A nanobody against a Cry22Aa Ig-like domain-containing protein

The target was a pesticidal crystal protein Cry22Aa Ig-like domain-containing protein from an unclassified Carnobacterium, possibly a single domain of it, with the sequence: MEKTFQTNELTTPVIEAGNIELRVGESYDLLVGVTAVDSSGKDISRELEVENGIDVHKEGIYSVHYSIRDSSGCKVTKTVRAKVS

The starting binder was a nanobody of 124 residues: QVQLVESGGGLVQAGGSLRLSCAASRRAFSNFLMAWFRQAPGKEREFVAKINGRGTDITYGDSVKGRFTISRDNAEYLVYLQMDSLKPEDTAVYYCAAASVYSPSTSPEYFNYWGQGTQVTVSS

Backbone model:
């Protein structure tokens, strides 16, 4: 839930994303329920990108990489886990 | 979330060609699995083609293999379907679809976003 930056508070975009639980064969949208705000509090979720190697037909633990870059070029990446079981 | 808009449909004589385009509304497009499906009146939606984000993994439905070509332009957020050697049985509404999670399945249920469709009519 809580994102922590030890040294760069309030000056970087914030991505809110949680770990994901999937059943084998379940369709899923990695962009639903994921948000991002820039340093001024503006919602920039439409600029989110996601990279992943999930195969929903294969059980396992996968990494999901969300990233965002605001208009100033500031980039943040947040990695969560997706479990297919 | 993501909007997809198809264009390029129309009426064409059998043996002719058409090129469909699908425009996506956001840059995350480059990471999406993109596909074309079609639906003729009274029939279930049929898989036509899919292409992964990098453009390196392409699959065609058996009925269109060798005649249709899927491609993408990630810089312009476009996916294309080049349709050659068209037959009356290709008459259908063609839909663009997108998924953020890969599936080897060609079932429509694995695609999160859908366009409104563009009509293709092939006359004999």
């Amino acid at each position: 839930m809580e994102k922590t930056f030890q040294t760069n508070e309030l000056t970087t975009p914030v991505i809110e994303a949680g770990n994901i639980e999937l059943r084998v064969g379940e369709s899923y949208d990695l962009l639903v329920g994921v948000t991002a705000v820039d340093s001024s509090g503006k919602d920039i979720s439409r600029e989110l990108e996601v990279e992943n190697g999930i195969d929903v037909h294969k059980e396992g633990i996968y990494s999901v990489h969300y990233s965002i870059r605001d208009s100033s070029g500031c980039k943040v990446t947040k990695t969560v886990r997706a479990k297919v079981s | 979330q993501v909007q997809l808009v198809e264009s390029g449909g129309g009426l064409v004589q059998a043996g002719g060609s058409l090129r469909l385009s699908c425009a996506a509304s956001r840059r995350a497009f480059s990471n999406f699995l993109m596909a074309w499906f079609r639906q003729a009146p009274g029939k279930e939606r049929e898989f036509v083609a899919k292409i992964n984000g990098r453009g390196t993994d392409i699959t065609y439905g058996d009925s269109v293999k060798g005649r249709f070509t899927i491609s993408r332009d990630n810089a312009e957020y476009l996916v294309y379907l080049q349709m050659d050697s068209l037959k009356p049985e290709d008459t259908a509404v063609y839909y663009c679809a997108a998924a953020s999670v890969y599936s080897p399945s060609t079932s429509p249920e694995y695609f999160n976003y859908w366009g409104q469709g563009t009509q293709v009519t092939v006359s004999s």

The site had two adjoining parts. The binder's CDR1 lay along target residues S45 to V50, which run from a helix into a strand, and reached target L31. Its CDR3 covered the target loops from G25 to L30 and from N52 to H57. Residues are numbered sequentially along each chain, not by an antibody scheme.

All structures and effects on binding described here were computed predictions, not measurements. Each design was made from the best one so far, called the parent, and compared with it.

The first design combined P104->W and Y110->R in CDR3. Binder P104 had rested on target H57, while Y110 had lain against target G25, S27, V56 and H57 and hydrogen-bonded to the G25 backbone. With both changes, binding was expected to fall far below the parent's. No reliable pose emerged. Losing two rings beside target H57 may have unseated the loop, but the share of each change was unknown.

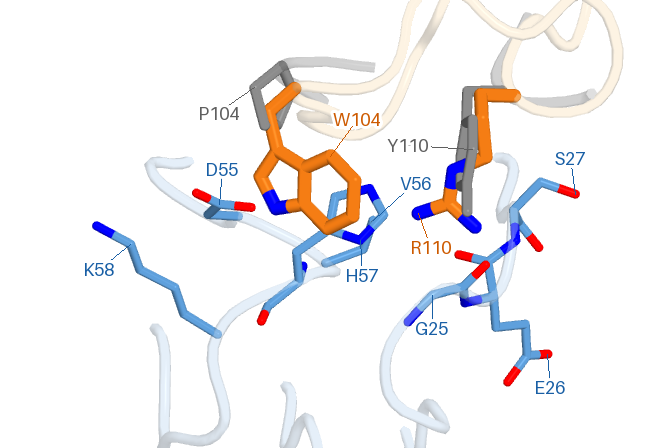
Y110->R and P104->W are overlaid on the parent's pose near target G25, S27, V56 and H57, with old side chains gray, new ones orange and target residues blue. Dashes in these pictures mark polar contacts in a single prediction; the description keeps to bonds found in a majority of the models.

The change S100->P replaced a CDR3 serine that touched target L30, hydrogen-bonded to its backbone, and bonded through its own backbone to target N52. It was predicted to be highly unfavorable for binding. The binder could not be placed with confidence. Proline has neither a hydroxyl nor a backbone NH, so it probably could not serve where a hydrogen-bond donor was needed.

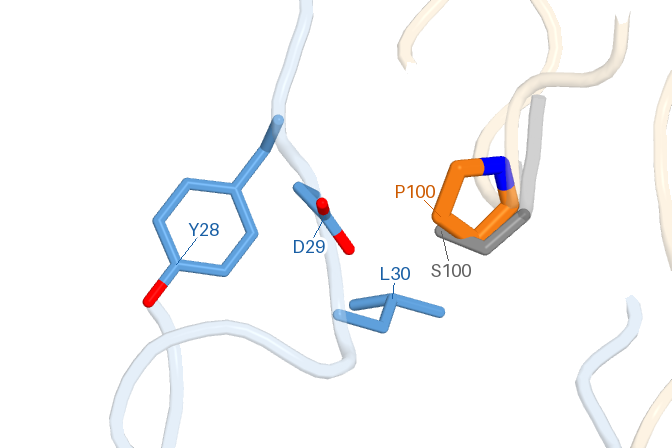
S100->P is shown beside target Y28, D29 and L30.

In CDR1, R26->A shortened an arginine that lay against target R46 and hydrogen-bonded to the backbone of target S45, R46 and L48. For this binder, the modelled association was disfavored relative to the parent. The alanine made no lasting contact, and a new salt bridge from binder R54 to target E51 did not make up the loss. Arginine can donate to several carbonyls at once, which likely suited the end of the target's helix.

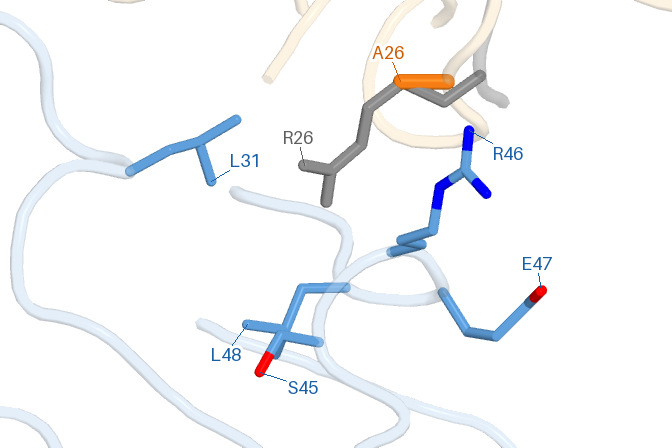
R26->A is shown with target S45, R46, E47 and L48.

Another design paired A28->V in CDR1 with Y113->V in CDR3. Binder A28 had only grazed target L31, L48 and E49, whereas Y113 had packed against target D29 and hydrogen-bonded to it. Predicted binding was much weaker than the parent's, and no dependable pose was found. Valine could not reproduce the tyrosine's bond to the aspartate, a plausible cost, although neither change was tested alone.

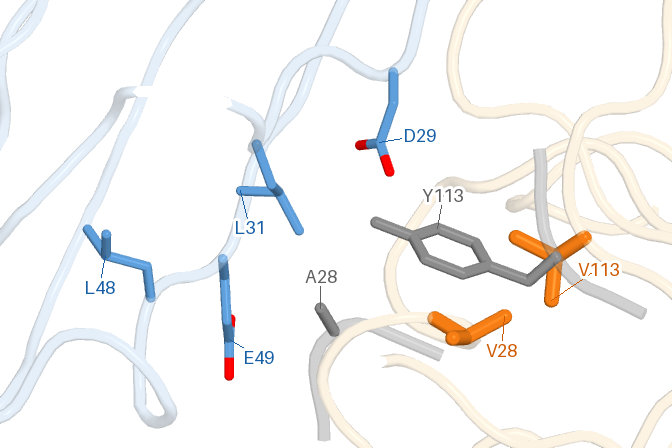
Y113->V and A28->V are shown among target D29, L31, L48 and E49.

Y110->W altered only the CDR3 tyrosine that spanned target G25, S27, V56 and H57 and bonded to the G25 backbone. With tryptophan there, binding was expected to drop steeply from the parent's level. The complex had no well-defined arrangement. Aromatic character alone seemed insufficient, perhaps because the larger ring fitted poorly and had no hydroxyl to offer target G25.

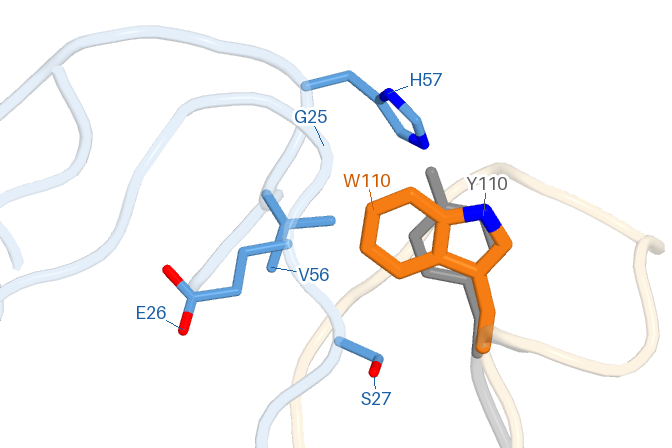
Y110->W is superimposed on the parent's pose beside target G25, S27, V56 and H57.

R27->K and L33->P were made together in CDR1. Binder R27 had formed a salt bridge with target E47, and L33 had no persistent contact with the target. The pair was predicted to be favorable for binding, and this design became the parent. K27 now lay against target E49, while P33 still made no steady contact. Binder N31 traded its packing on target V50 for a hydrogen bond to that residue's backbone, and binder F32 gained contact with V50, although binder R26 came close to the like charge of target R46. The loop may have settled better along the strand, through either change or both.

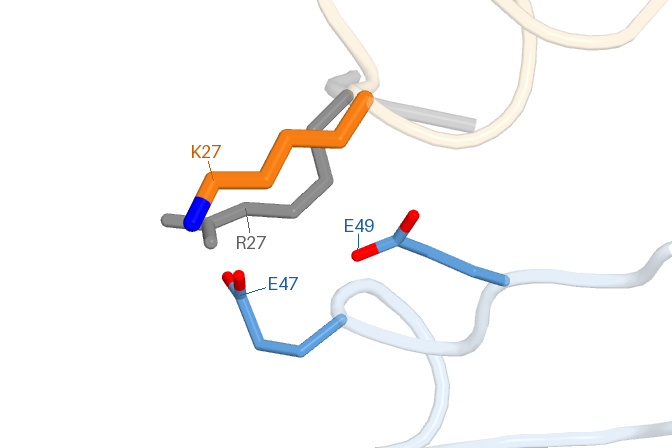
R27->K is shown with target E47 and E49.

On this parent, A28->T enlarged the CDR1 alanine that had brushed target L31, L48 and E49. The computed association was favored over the parent's, and the change was carried forward. T28 packed against target E49 and hydrogen-bonded to the backbone of V50. Binder K27 gained a salt bridge with target E49, binder Y113 reached target L31, and the close approach of binder R26 to the charge of target R46 disappeared. Threonine probably suited the strand's edge because it offers both a small packing surface and a hydroxyl.

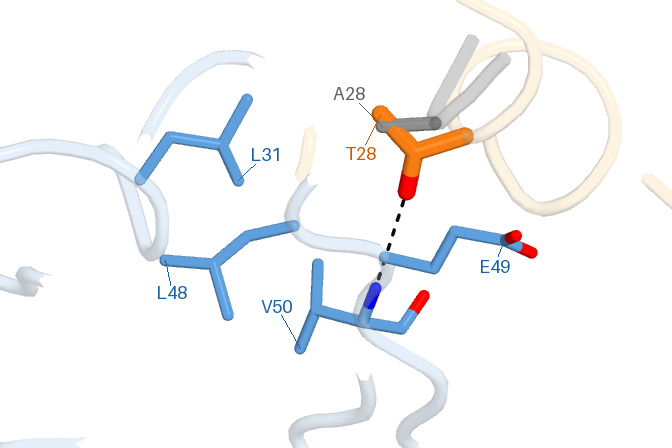
A28->T is shown with target L31, L48, E49 and V50.

Y113->K put a positive charge in place of the CDR3 tyrosine that bonded to target D29 and packed on D29 and L31. Against the parent, predicted binding was far weaker. The lysine did form a salt bridge with target D29, but the packing was gone, as were hydrogen bonds from binder Y110 to target H57 and from binder N112 to the target Y28 backbone. The ring apparently helped to seat its neighbors, a job that an exposed charge pair could not do.

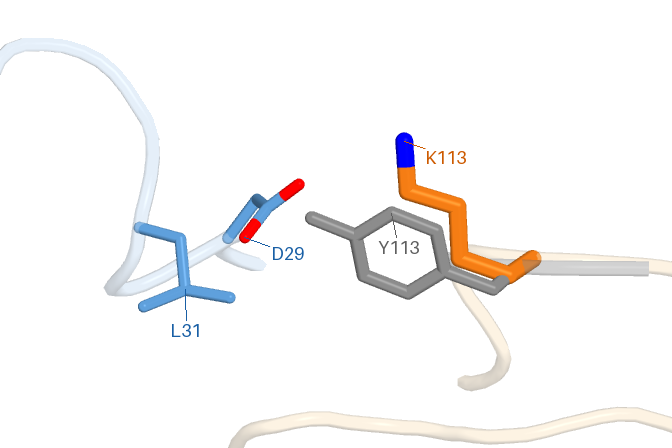
Y113->K is shown beside target D29 and L31.

Y102->F and S105->Y were combined in CDR3. Binder Y102 had packed on target D55 and shared a backbone-to-backbone hydrogen bond with V56, while S105 had scarcely reached target H57. Binding was expected to decrease greatly relative to the parent. Yet F102 kept both interactions and Y105 added packing on target H57. The contacts did not explain the result, and neither change could be singled out.

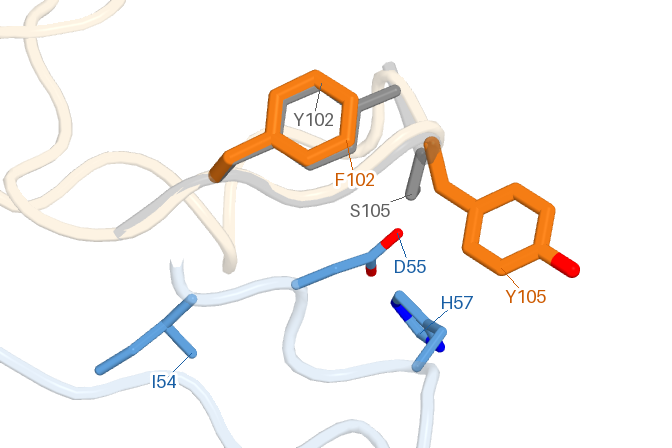
Y102->F and S105->Y are shown with target I54, D55 and H57.

Y110->G removed the CDR3 side chain that, in this parent, packed on target G25, S27 and V56 and hydrogen-bonded to H57 and the G25 backbone. The change was predicted to be unfavorable for binding. Glycine kept only a glancing contact with target S27, and binder Y113 lost its hold on target L31. Taken with the tryptophan design, this suggested that the position needed tyrosine's particular size and hydroxyl.

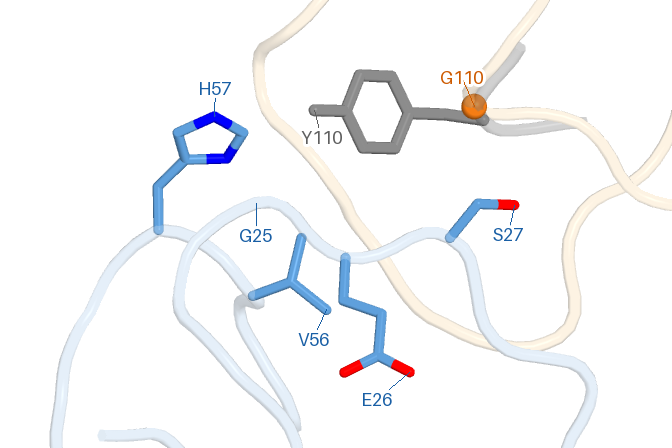
Y110->G is shown near target G25, S27, V56 and H57.

S100->P was then made on the current parent, whose serine hydrogen-bonded to the backbones of both target Y28 and L30, besides touching L30 and bonding to N52. For the proline design, the modelled association was strongly disfavored relative to the parent. Proline packed on target D29 and L30 and kept the N52 bond, but lost the other two. Binder Y110, N112 and Y113 also lost contacts with target H57, Y28 and L31, respectively. The serine's bonds probably positioned much of CDR3, in keeping with the earlier proline result.

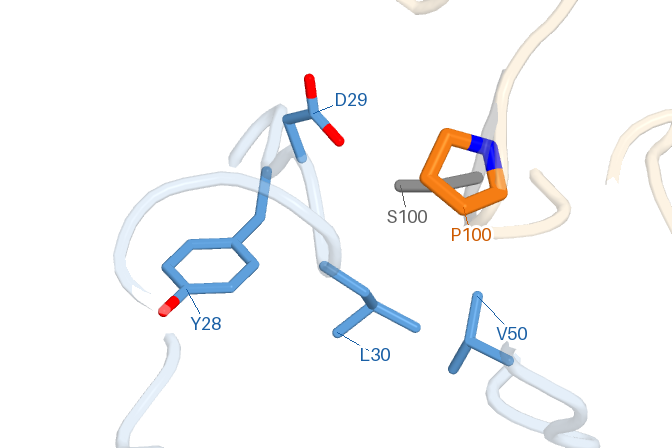
S100->P is shown with target Y28, D29, L30 and V50.

F32->I in CDR1 was paired with Y110->V in CDR3. Binder F32 had packed on target L31 and V50, and Y110 had held its place among target G25, S27, V56 and H57. Computed binding was much weaker than the parent's, with no trustworthy pose. Smaller branched side chains may have left gaps in both parts of the site, though their effects could not be separated.

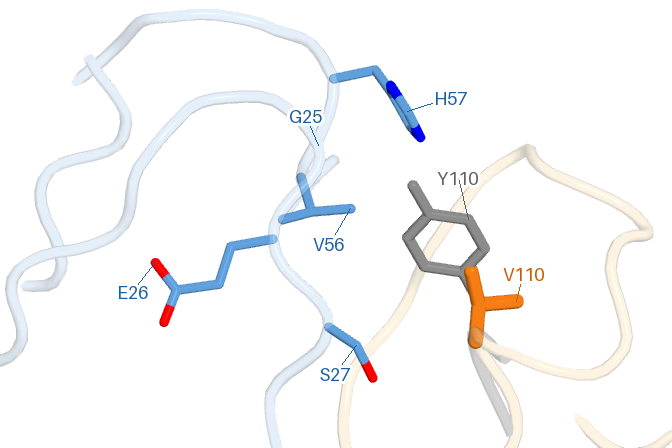
Y110->V is overlaid on the parent's pose near target G25, S27, V56 and H57.

N31->G removed the CDR1 asparagine that hydrogen-bonded to the backbone of target V50 and lay against E51. With this change, binding was expected to decrease from the parent's level. Glycine had no stable contact with the target, so the likely cost was one of the loop's attachments to the strand.

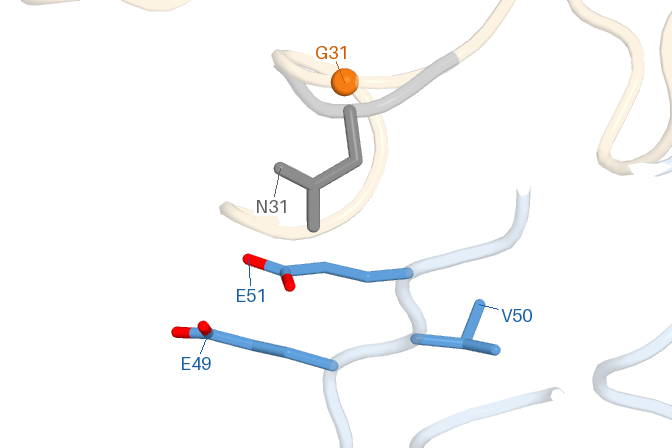
N31->G is shown beside target E49, V50 and E51.

F32->H exchanged the CDR1 ring resting on target L31 and V50 for a smaller, polar one. It was predicted to be very unfavorable for binding. Histidine only skimmed target V50. Binder K27 lost its packing and salt bridge with target E49, and binder T28 lost its bond to the V50 backbone. The phenylalanine's hydrophobic contact seemed to hold these polar neighbors in register.

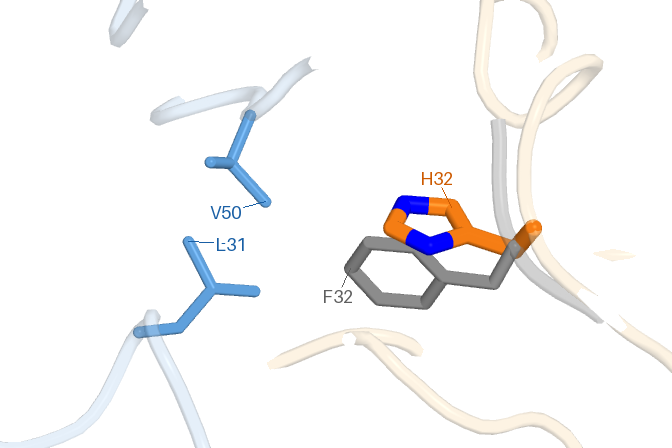
F32->H is shown with target L31 and V50.

N31->W placed a large ring where the CDR1 asparagine had bonded to the target V50 backbone and touched E51. The predicted association was disfavored relative to the parent. Tryptophan still packed on target E51 but lacked the hydrogen bond. Since glycine had lost it too, that bond probably mattered more than bulk.

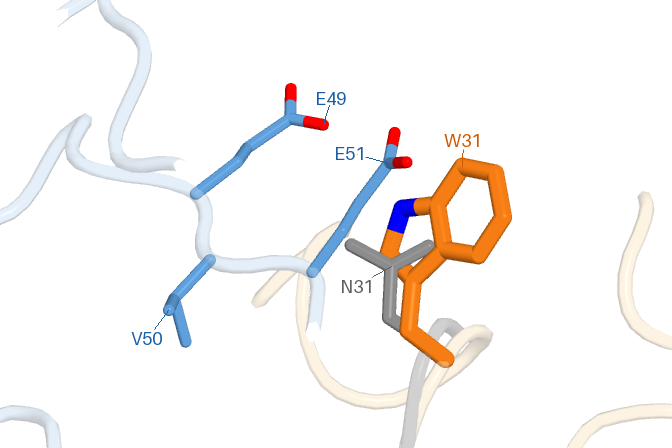
N31->W is shown beside target E49, V50 and E51.

R26->Y in CDR1 was combined with Y102->I in CDR3. Binder R26 had lain against target R46 and bonded to the backbones of R46 and L48, while Y102 had packed on target D55 and paired with the V56 backbone. Modelled binding was far weaker than the parent's, and no convincing pose was obtained. Tyrosine, like alanine, presumably could not replace the arginine's several bonds, but the isoleucine may also have contributed.

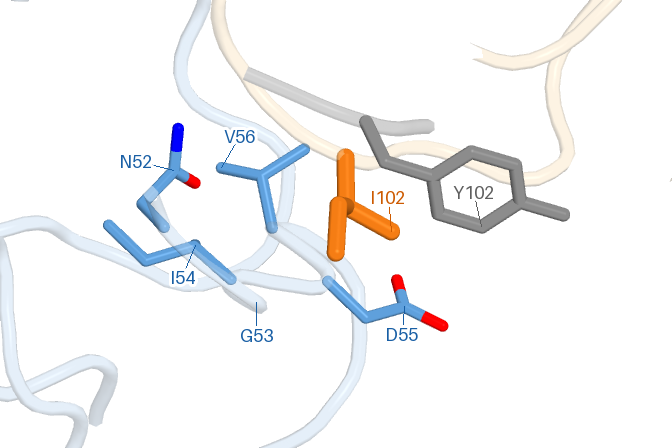
Y102->I is superimposed on the parent's pose near target N52, I54, D55 and V56.

The best design overall carried R27->K, A28->T and L33->P, all in CDR1. It was predicted to bind far better than the starting nanobody, with a confidently modelled interface. Its sequence was: QVQLVESGGGLVQAGGSLRLSCAASRKTFSNFPMAWFRQAPGKEREFVAKINGRGTDITYGDSVKGRFTISRDNAEYLVYLQMDSLKPEDTAVYYCAAASVYSPSTSPEYFNYWGQGTQVTVSS

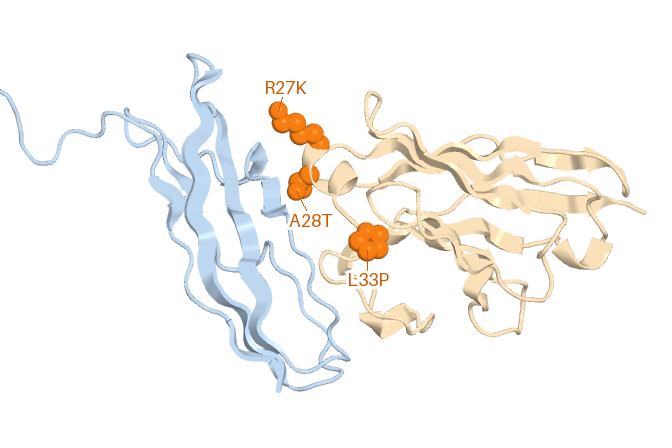
The whole final complex is shown with the target pale blue, the binder pale orange and the side chains that differ from the start as orange spheres.

On this target, the predictions favored hydrogen bonds to exposed backbone, supported by well-fitted rings. In the binder's CDR1, that meant arginine at 26 for the backbone of target R46 and L48, threonine at 28 and asparagine at 31 for the backbone of target V50, and phenylalanine at 32 against target L31 and V50. Lysine at 27, facing target E49, and proline at 33 were favored as a pair. In CDR3, the predictions favored serine at 100 for the backbone of target Y28 and L30, tyrosine at 110 between target G25 and H57, and tyrosine at 113 over target D29 and L31. Binder Y102 and P104 also lay in the interface but were changed only alongside other residues, so their needs remained less certain.

The predictions argued against proline at binder position 100, a small polar ring at 32, the loss of the arginine at 26, and either glycine or tryptophan at 31 or 110. Trading the tyrosine at 113 for a salt bridge was also disfavored. The clearest single gain in predicted binding came where a lightly engaged alanine gave way to a small polar side chain that could reach the target's backbone.